Designing a nanobody against HPr

The target is the phosphocarrier protein HPr from Lentilactobacillus kefiri.

Target sequence: MEINRFKVLAETGIMSRPATRLVIAAQNYVSNVRLTYNGKTVNLKSIMGVMSLGIPQGSYIQISTSGDDEQEAMAGIVEYLQDGHVVEQVELDAS

Starting nanobody, numbered sequentially along the chain: DVQLVESGGGLVQPGGSLRLSCAASESIVGKYNMAWYRQGPGEQRELVAVIHKSGKTAYADSVKGRFTISRDNAKNMVYLLMSNLRPEDTAVYYCNRGPLGPWGQGTQVTVSS

Computed backbone of the complex, before any changes:
């Protein structure tokens, strides 16, 4: 299982176009891809699920991938999010 | 406006093989993670195999070791070689660049003794 945490930089949060583009970036991996915000977890491959979270700018989110291509899925999602300045990655429970 | 046309399905006995083809109407095969999905009777569509943009492949556990996804970027073709077929592989098979895109008609694979 791969887990990373992010702070949302996009001014709109993860809604509308950023949400759609994130879902597209998560498609076609055999691994499960999950997005957690405010204690709620959704399938990141589902546009309706992602938009239902209503994630605003400045929020902290967690993305997890689990499965055969979990490393590829995480790498692709992280690259997309950082390249688009949608988020910045934060330390995973680092002291 | 991208169209994906699946072909190569048919009726086959258990243990048999089929090769599915997917023709794309535009030059997209090397630009997206291309995948095969299947939908059995009364079931949801499930991801079967993916070939990532890099060329790396991954498979659902149920087909690992029996199915091989491949592509030809110059011809805009994606293939699924299915070997050692089982009755539970019976489904309509679809190729796709992502489930948000349009779906084609698919190609029926029936594995029956």

Every structure and outcome described here is a computed prediction, not a laboratory measurement.

1. Would A58Q in the binder's CDR2, with N96L and G98E in CDR3, strengthen its predicted grip on the target? Prediction: no, the grip is far weaker than that of the parent, the best design so far. The parent's Ala58 sits against target Val30 and Asp69, while its Asn96 and Gly98 only graze target Asn28. The variant has no reliable binding pose. Glutamine may be too large for the alanine's space, but any of the swaps could be responsible. The starting design remains the parent.

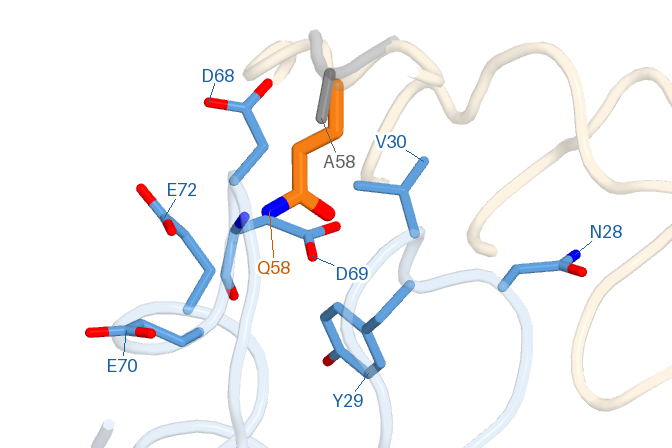
A58Q overlaid on the parent's pose near target Val30 and Asp69, with the old side chain gray, the new one orange and target residues blue. Only one of the repeated predictions is pictured each time, with dashes for its possible hydrogen bonds; the text goes by what most predictions agree on, which may be fewer bonds.

2. How would you categorise N33M in CDR1, K56R in CDR2 and G98Y in CDR3: affinity-enhancing, affinity-reducing or affinity-neutral? Prediction: strongly affinity-reducing. In the parent, binder Asn33 hydrogen-bonds to target Tyr29, and binder Lys56 forms a salt bridge with target Glu72. Methionine gives up the polar amide, arginine keeps the charge but changes its shape and reach, and tyrosine adds a ring where there was no side chain. The variant cannot be placed with confidence, so the cause stays open. None of the swaps is kept.

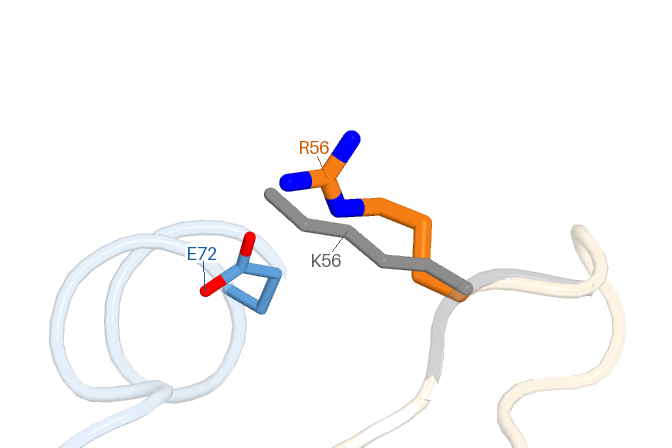
K56R overlaid on the parent's pose beside target Glu72.

3. Do R97I, G98F and L100V, all in CDR3, cost anything in predicted binding? Prediction: yes, binding is plainly reduced. The parent's Arg97 and Gly98 brush target Asn28, and its Leu100 brushes target Ile24. Such faint contacts explain little, and the variant yields no trustworthy pose. Removing a charge and a flexible glycine might change the shape of the loop. The parent stays.

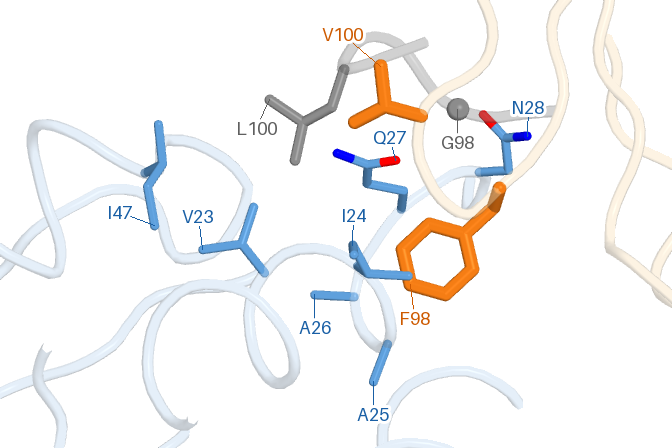
G98F and L100V overlaid on the parent's pose near target Ile24, Ala25 and Asn28.

4. Is the variant with N33L in CDR1 and P99A in CDR3 better, worse or a tie? Prediction: plainly better. Binder position 33 trades its hydrogen bond to target Tyr29 for packing against both Asn28 and Tyr29. Binder Pro99 hardly reaches Asn28, whereas Ala99 makes a backbone hydrogen bond to it and rests against target Ile24 and Gln27 on the same helix. Unlike proline, alanine has a backbone NH to donate, which may allow that bond. The swaps share the credit, and this variant becomes the parent.

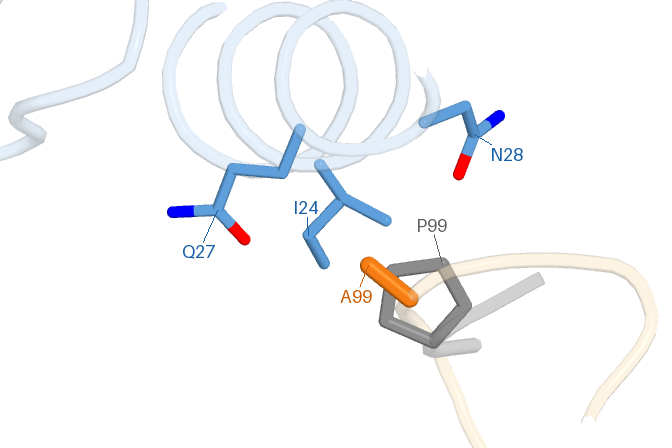
P99A beside target Ile24, Gln27 and Asn28, with the old binder overlaid on the new pose.

5. How does predicted affinity change with H52Y in CDR2 and A99P in CDR3? Prediction: it falls sharply. The parent's His52 lies against target Tyr29, Asp69 and Glu72 and hydrogen-bonds to Asp69, and the longer tyrosine may not fit there. Restoring proline removes the backbone NH at binder position 99, putting the bond to target Asn28 at risk. No dependable pose emerges to separate these possibilities, and both swaps are dropped.

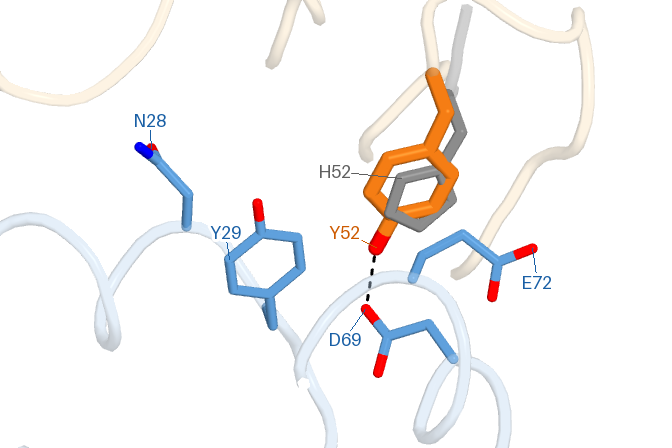
H52Y with target Asn28, Tyr29, Asp69 and Glu72.

6. Is predicted binding enhanced by H52F in CDR2 and G98N in CDR3? Prediction: no, it is essentially unaltered. Binder Phe52 covers the same target residues as histidine, Tyr29, Asp69 and Glu72, but cannot make the hydrogen bond to Asp69. Binder Asn98 only skims target Asn28, as glycine does. Unless the two effects cancel, ring packing seems to matter more at position 52 than the hydrogen bond. The parent is unchanged.

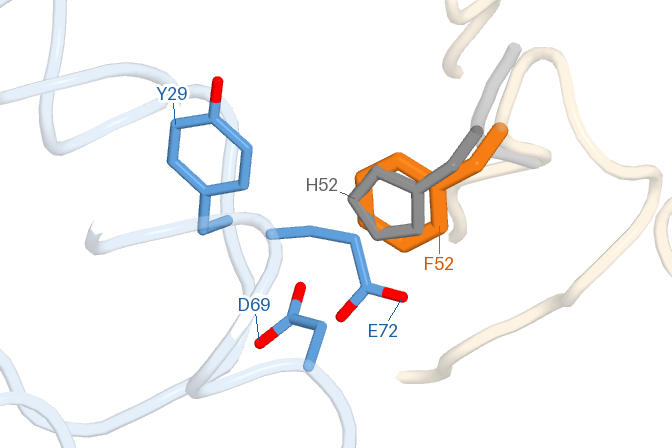
H52F with target Tyr29, Asp69 and Glu72.

7. Would L33I in CDR1 and A99G in CDR3 tighten the modelled grip? Prediction: no, they plainly weaken it. Binder Ile33 still meets target Asn28 and Tyr29. Gly99, however, loses the alanine's packing on target Ile24 and Gln27 and merely brushes Ile24 and Asn28, while the backbone hydrogen bond to Asn28 shifts to binder Gly98. A looser loop without the methyl group is one explanation, though isoleucine's different branching may also count. Neither swap is carried forward.

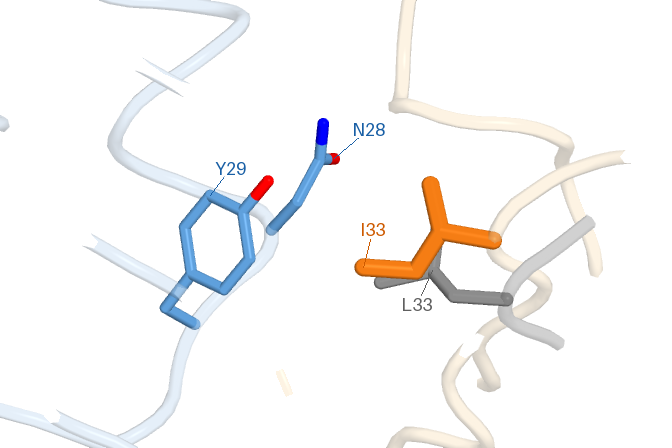
L33I with target Asn28 and Tyr29.

8. Is K31I in CDR1, combined with H52F and G98N, affinity-enhancing, affinity-reducing or affinity-neutral? Prediction: plainly affinity-enhancing. Variant 6 has the same parent and lacks only K31I, so that swap makes the difference in this combination. Yet neither lysine nor isoleucine at 31 holds a steady target contact. Instead, neighbouring binder Tyr32 now leans on target Tyr29 and hydrogen-bonds to the backbone of Glu72, suggesting that Ile31 helps position CDR1. Phe52 and Asn98 behave as in variant 6. All three swaps enter the new parent.

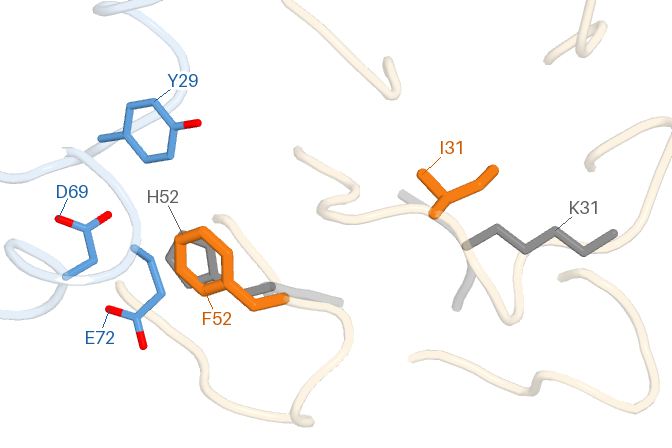
H52F and K31I, shown with target Tyr29, Asp69 and Glu72.

9. Do F52L and Y59V, both in CDR2, carry a cost in predicted binding? Prediction: yes, a large one. The parent's Phe52 spans target Tyr29, Asp69 and Glu72, while its Tyr59 scarcely touches target Val30. Both swaps replace a flat ring with a smaller, branched side chain, and no convincing pose remains. Leucine may cover that surface poorly, or Tyr59 may be supporting the binder's own structure. The parent keeps both rings.

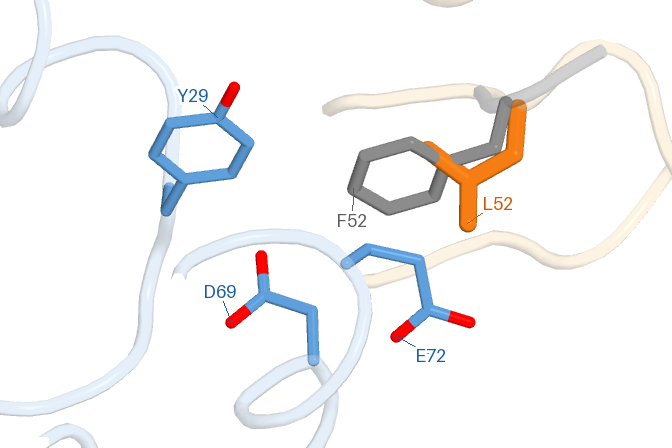
F52L overlaid on the parent's pose near target Tyr29, Asp69 and Glu72.

10. Which tag fits L33I in CDR1, A58L in CDR2 and L100W in CDR3: better, worse or tie? Prediction: far worse. All three positions make contact in the parent: Leu33 with target Asn28 and Tyr29, Ala58 with Val30 and Asp69, and Leu100 with Ile24. The variant's placement is too uncertain to read new contacts from. Crowding by the larger residues at 58 and 100 is plausible, and would echo variant 1 at position 58. The swaps are discarded.

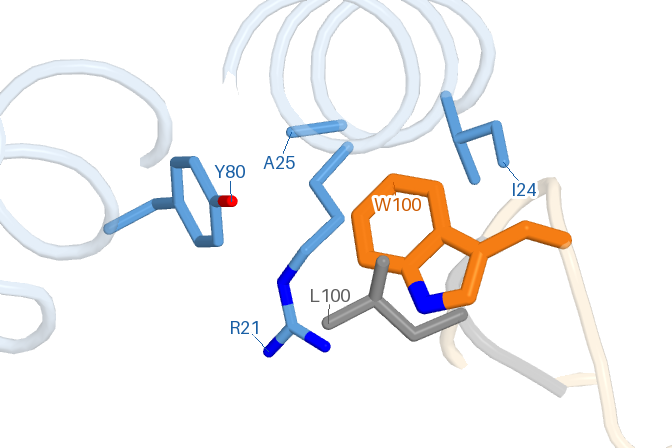
L100W overlaid on the parent's pose near target Arg21, Ile24, Ala25 and Tyr80.

11. What happens to predicted affinity with L33I in CDR1 and N98Q in CDR3? Prediction: it falls steeply. The swapped positions look much as before, with Ile33 against target Asn28 and Tyr29, and Gln98 just brushing Asn28. The visible loss is at binder Tyr32, which gives up both its packing on target Tyr29 and its bond to the Glu72 backbone. Isoleucine branches close to the backbone and might displace its neighbour, but the longer glutamine could also contribute. The parent stands.

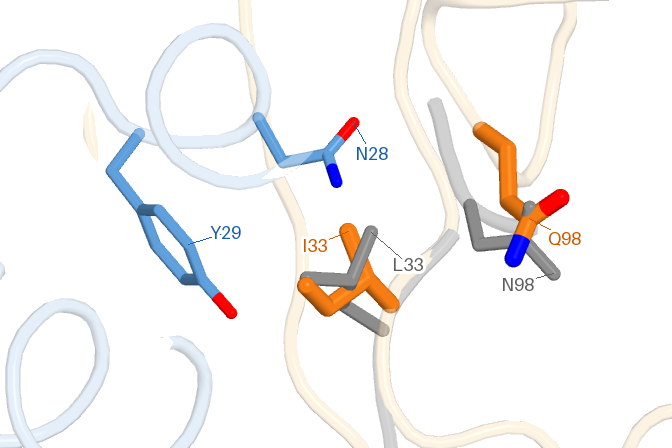
L33I and N98Q with target Asn28 and Tyr29.

12. Do Y32R in CDR1 and N98Y in CDR3 enhance predicted binding? Prediction: no, it is plainly diminished. Binder Arg32 forms a salt bridge with target Glu79, replacing the tyrosine's contacts with Tyr29 and the Glu72 backbone. Binder Tyr98 exchanges a faint touch on target Asn28 for a hydrogen bond to the backbone of Gly76. New polar contacts must pay for displacing water, and these apparently do not make up for what is lost. Neither swap is retained.

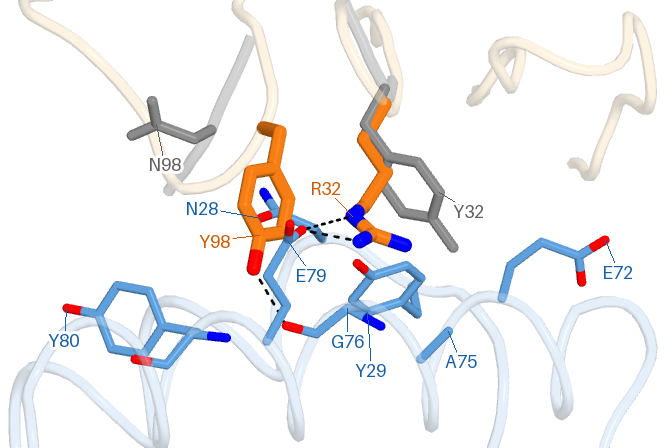
Y32R and N98Y among target Asn28, Tyr29, Glu72, Gly76 and Glu79.

13. Would Y32G in CDR1 and N98D in CDR3 give a firmer modelled grip? Prediction: no, the grip is plainly weaker. With no side chain, binder Gly32 keeps none of the tyrosine's contacts to target Tyr29 and Glu72, and binder Leu33 also loses its packing on target Asn28. Asp98 brings a negative charge but only grazes target Ile24 and Asn28. Together with variant 12, this suggests that Tyr32 matters, although position 98 changes both times. The parent is kept.

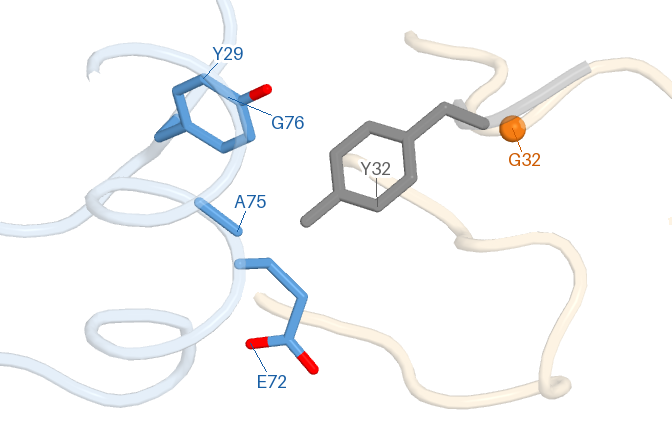
Y32G with target Tyr29, Glu72, Ala75 and Gly76.

14. Would you class L33W in CDR1 with Y59F in CDR2 as affinity-enhancing, affinity-reducing or affinity-neutral? Prediction: heavily affinity-reducing. The parent's Leu33 fits against target Asn28 and Tyr29, where tryptophan's double ring would need much more room. Y59F removes only a hydroxyl from a binder residue at the fringe of target Val30. Bulk at 33 is the likelier cause, but the variant has no credible pose to confirm it. Both swaps are set aside.

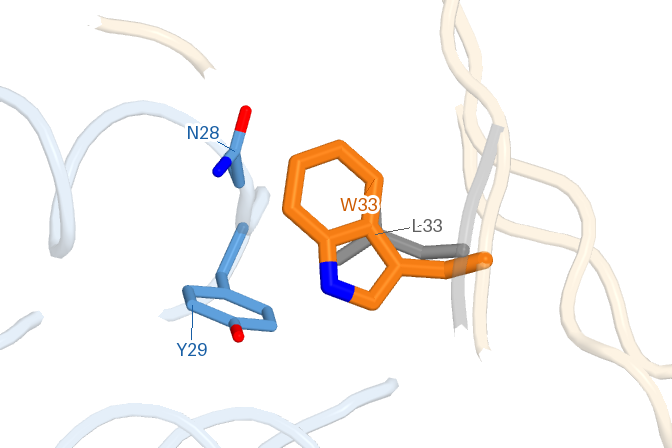
L33W overlaid on the parent's pose beside target Asn28 and Tyr29.

15. Do G30N in CDR1 and G101D in CDR3 cost anything in predicted binding? Prediction: no, they bring a large gain. Neither binder position has a steady target contact before or after. Elsewhere, binder Asn98 now hydrogen-bonds to target Asn28, and binder Leu100 extends its packing to target Ala25 and Tyr80, although binder Tyr32 stops packing on target Tyr29. Replacing flexible glycines may settle the loops into a better-fitting shape. Neither swap can be credited alone, and both pass into the new parent.

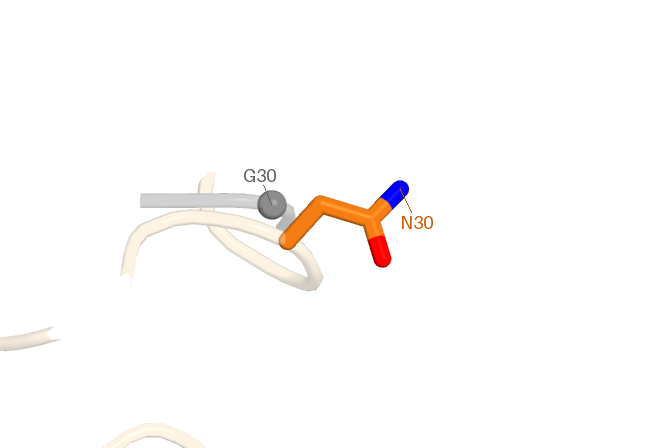
G30N, with no target residue close enough to be drawn.

16. Do L33F in CDR1, F52T in CDR2 and A99T in CDR3 make the design better, worse or a tie? Prediction: far worse. Phenylalanine adds bulk where the parent's Leu33 meets target Asn28 and Tyr29. Threonine at 52 removes the ring lying on target Tyr29, Asp69 and Glu72, and at 99 it adds a branch beside the backbone bond to Asn28. No pose is found with confidence, and the three effects cannot be separated. The parent stays.

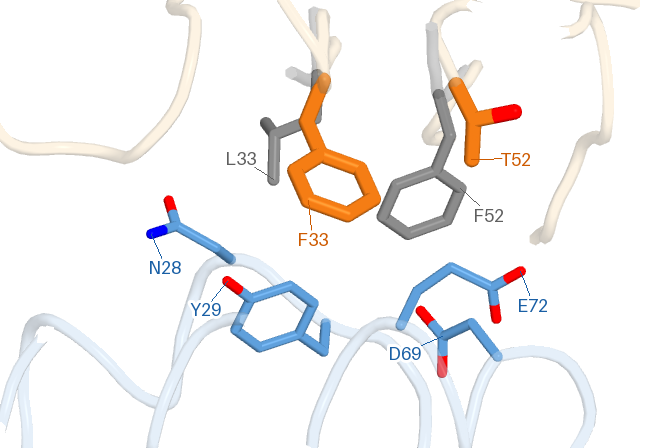
L33F and F52T overlaid on the parent's pose near target Asn28, Tyr29, Asp69 and Glu72.

The best design overall is variant 15, which carries G30N, K31I, N33L, H52F, G98N, P99A and G101D. It is predicted to bind far better than the starting nanobody, with a confidently modelled interface.

Final sequence: DVQLVESGGGLVQPGGSLRLSCAASESIVNIYLMAWYRQGPGEQRELVAVIFKSGKTAYADSVKGRFTISRDNAKNMVYLLMSNLRPEDTAVYYCNRNALDPWGQGTQVTVSS

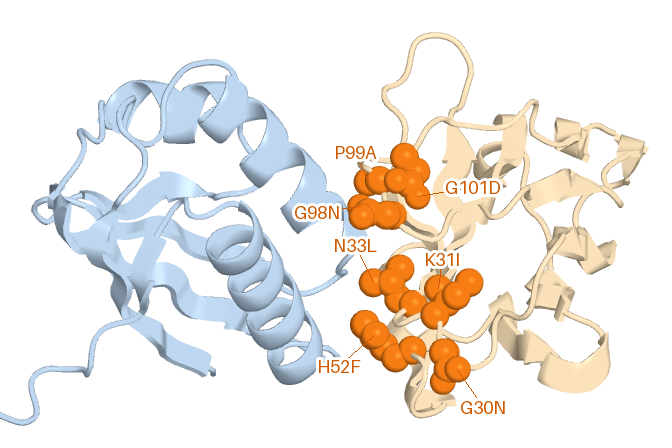
The whole final complex, with the target pale blue, the binder pale orange and side chains that differ from the start as orange spheres.

The predictions favor a binder centred on target Asn28 and Tyr29. Asn28 takes hydrogen bonds from binder Tyr37, Asn98 and, through the backbone, Ala99. Hydrophobic side chains surround Tyr29: binder Leu33, framework Leu47 and the ring of Phe52, where histidine also appears to serve. On one side, binder Leu100 covers target Arg21, Ile24, Ala25 and Tyr80. On the other, small Ala58 fits against target Val30 and Asp69, and the acidic surface suits positive charges, with binder Lys56 pairing with Glu72 and Lys64 with Asp68. Binder Tyr32 adds packing on Glu72 and a hydrogen bond to its backbone.

The predictions also favor Ile31 and the pair Asn30 and Asp101, which probably act by shaping the binder's loops. They discourage isoleucine or aromatic rings at 33, larger residues at 58, bulky ones at 98, losing the ring at 32 or 52, and replacing Ala99 or Leu100. Each of these cautions rests on swaps made in combination, so it is a lead to test singly.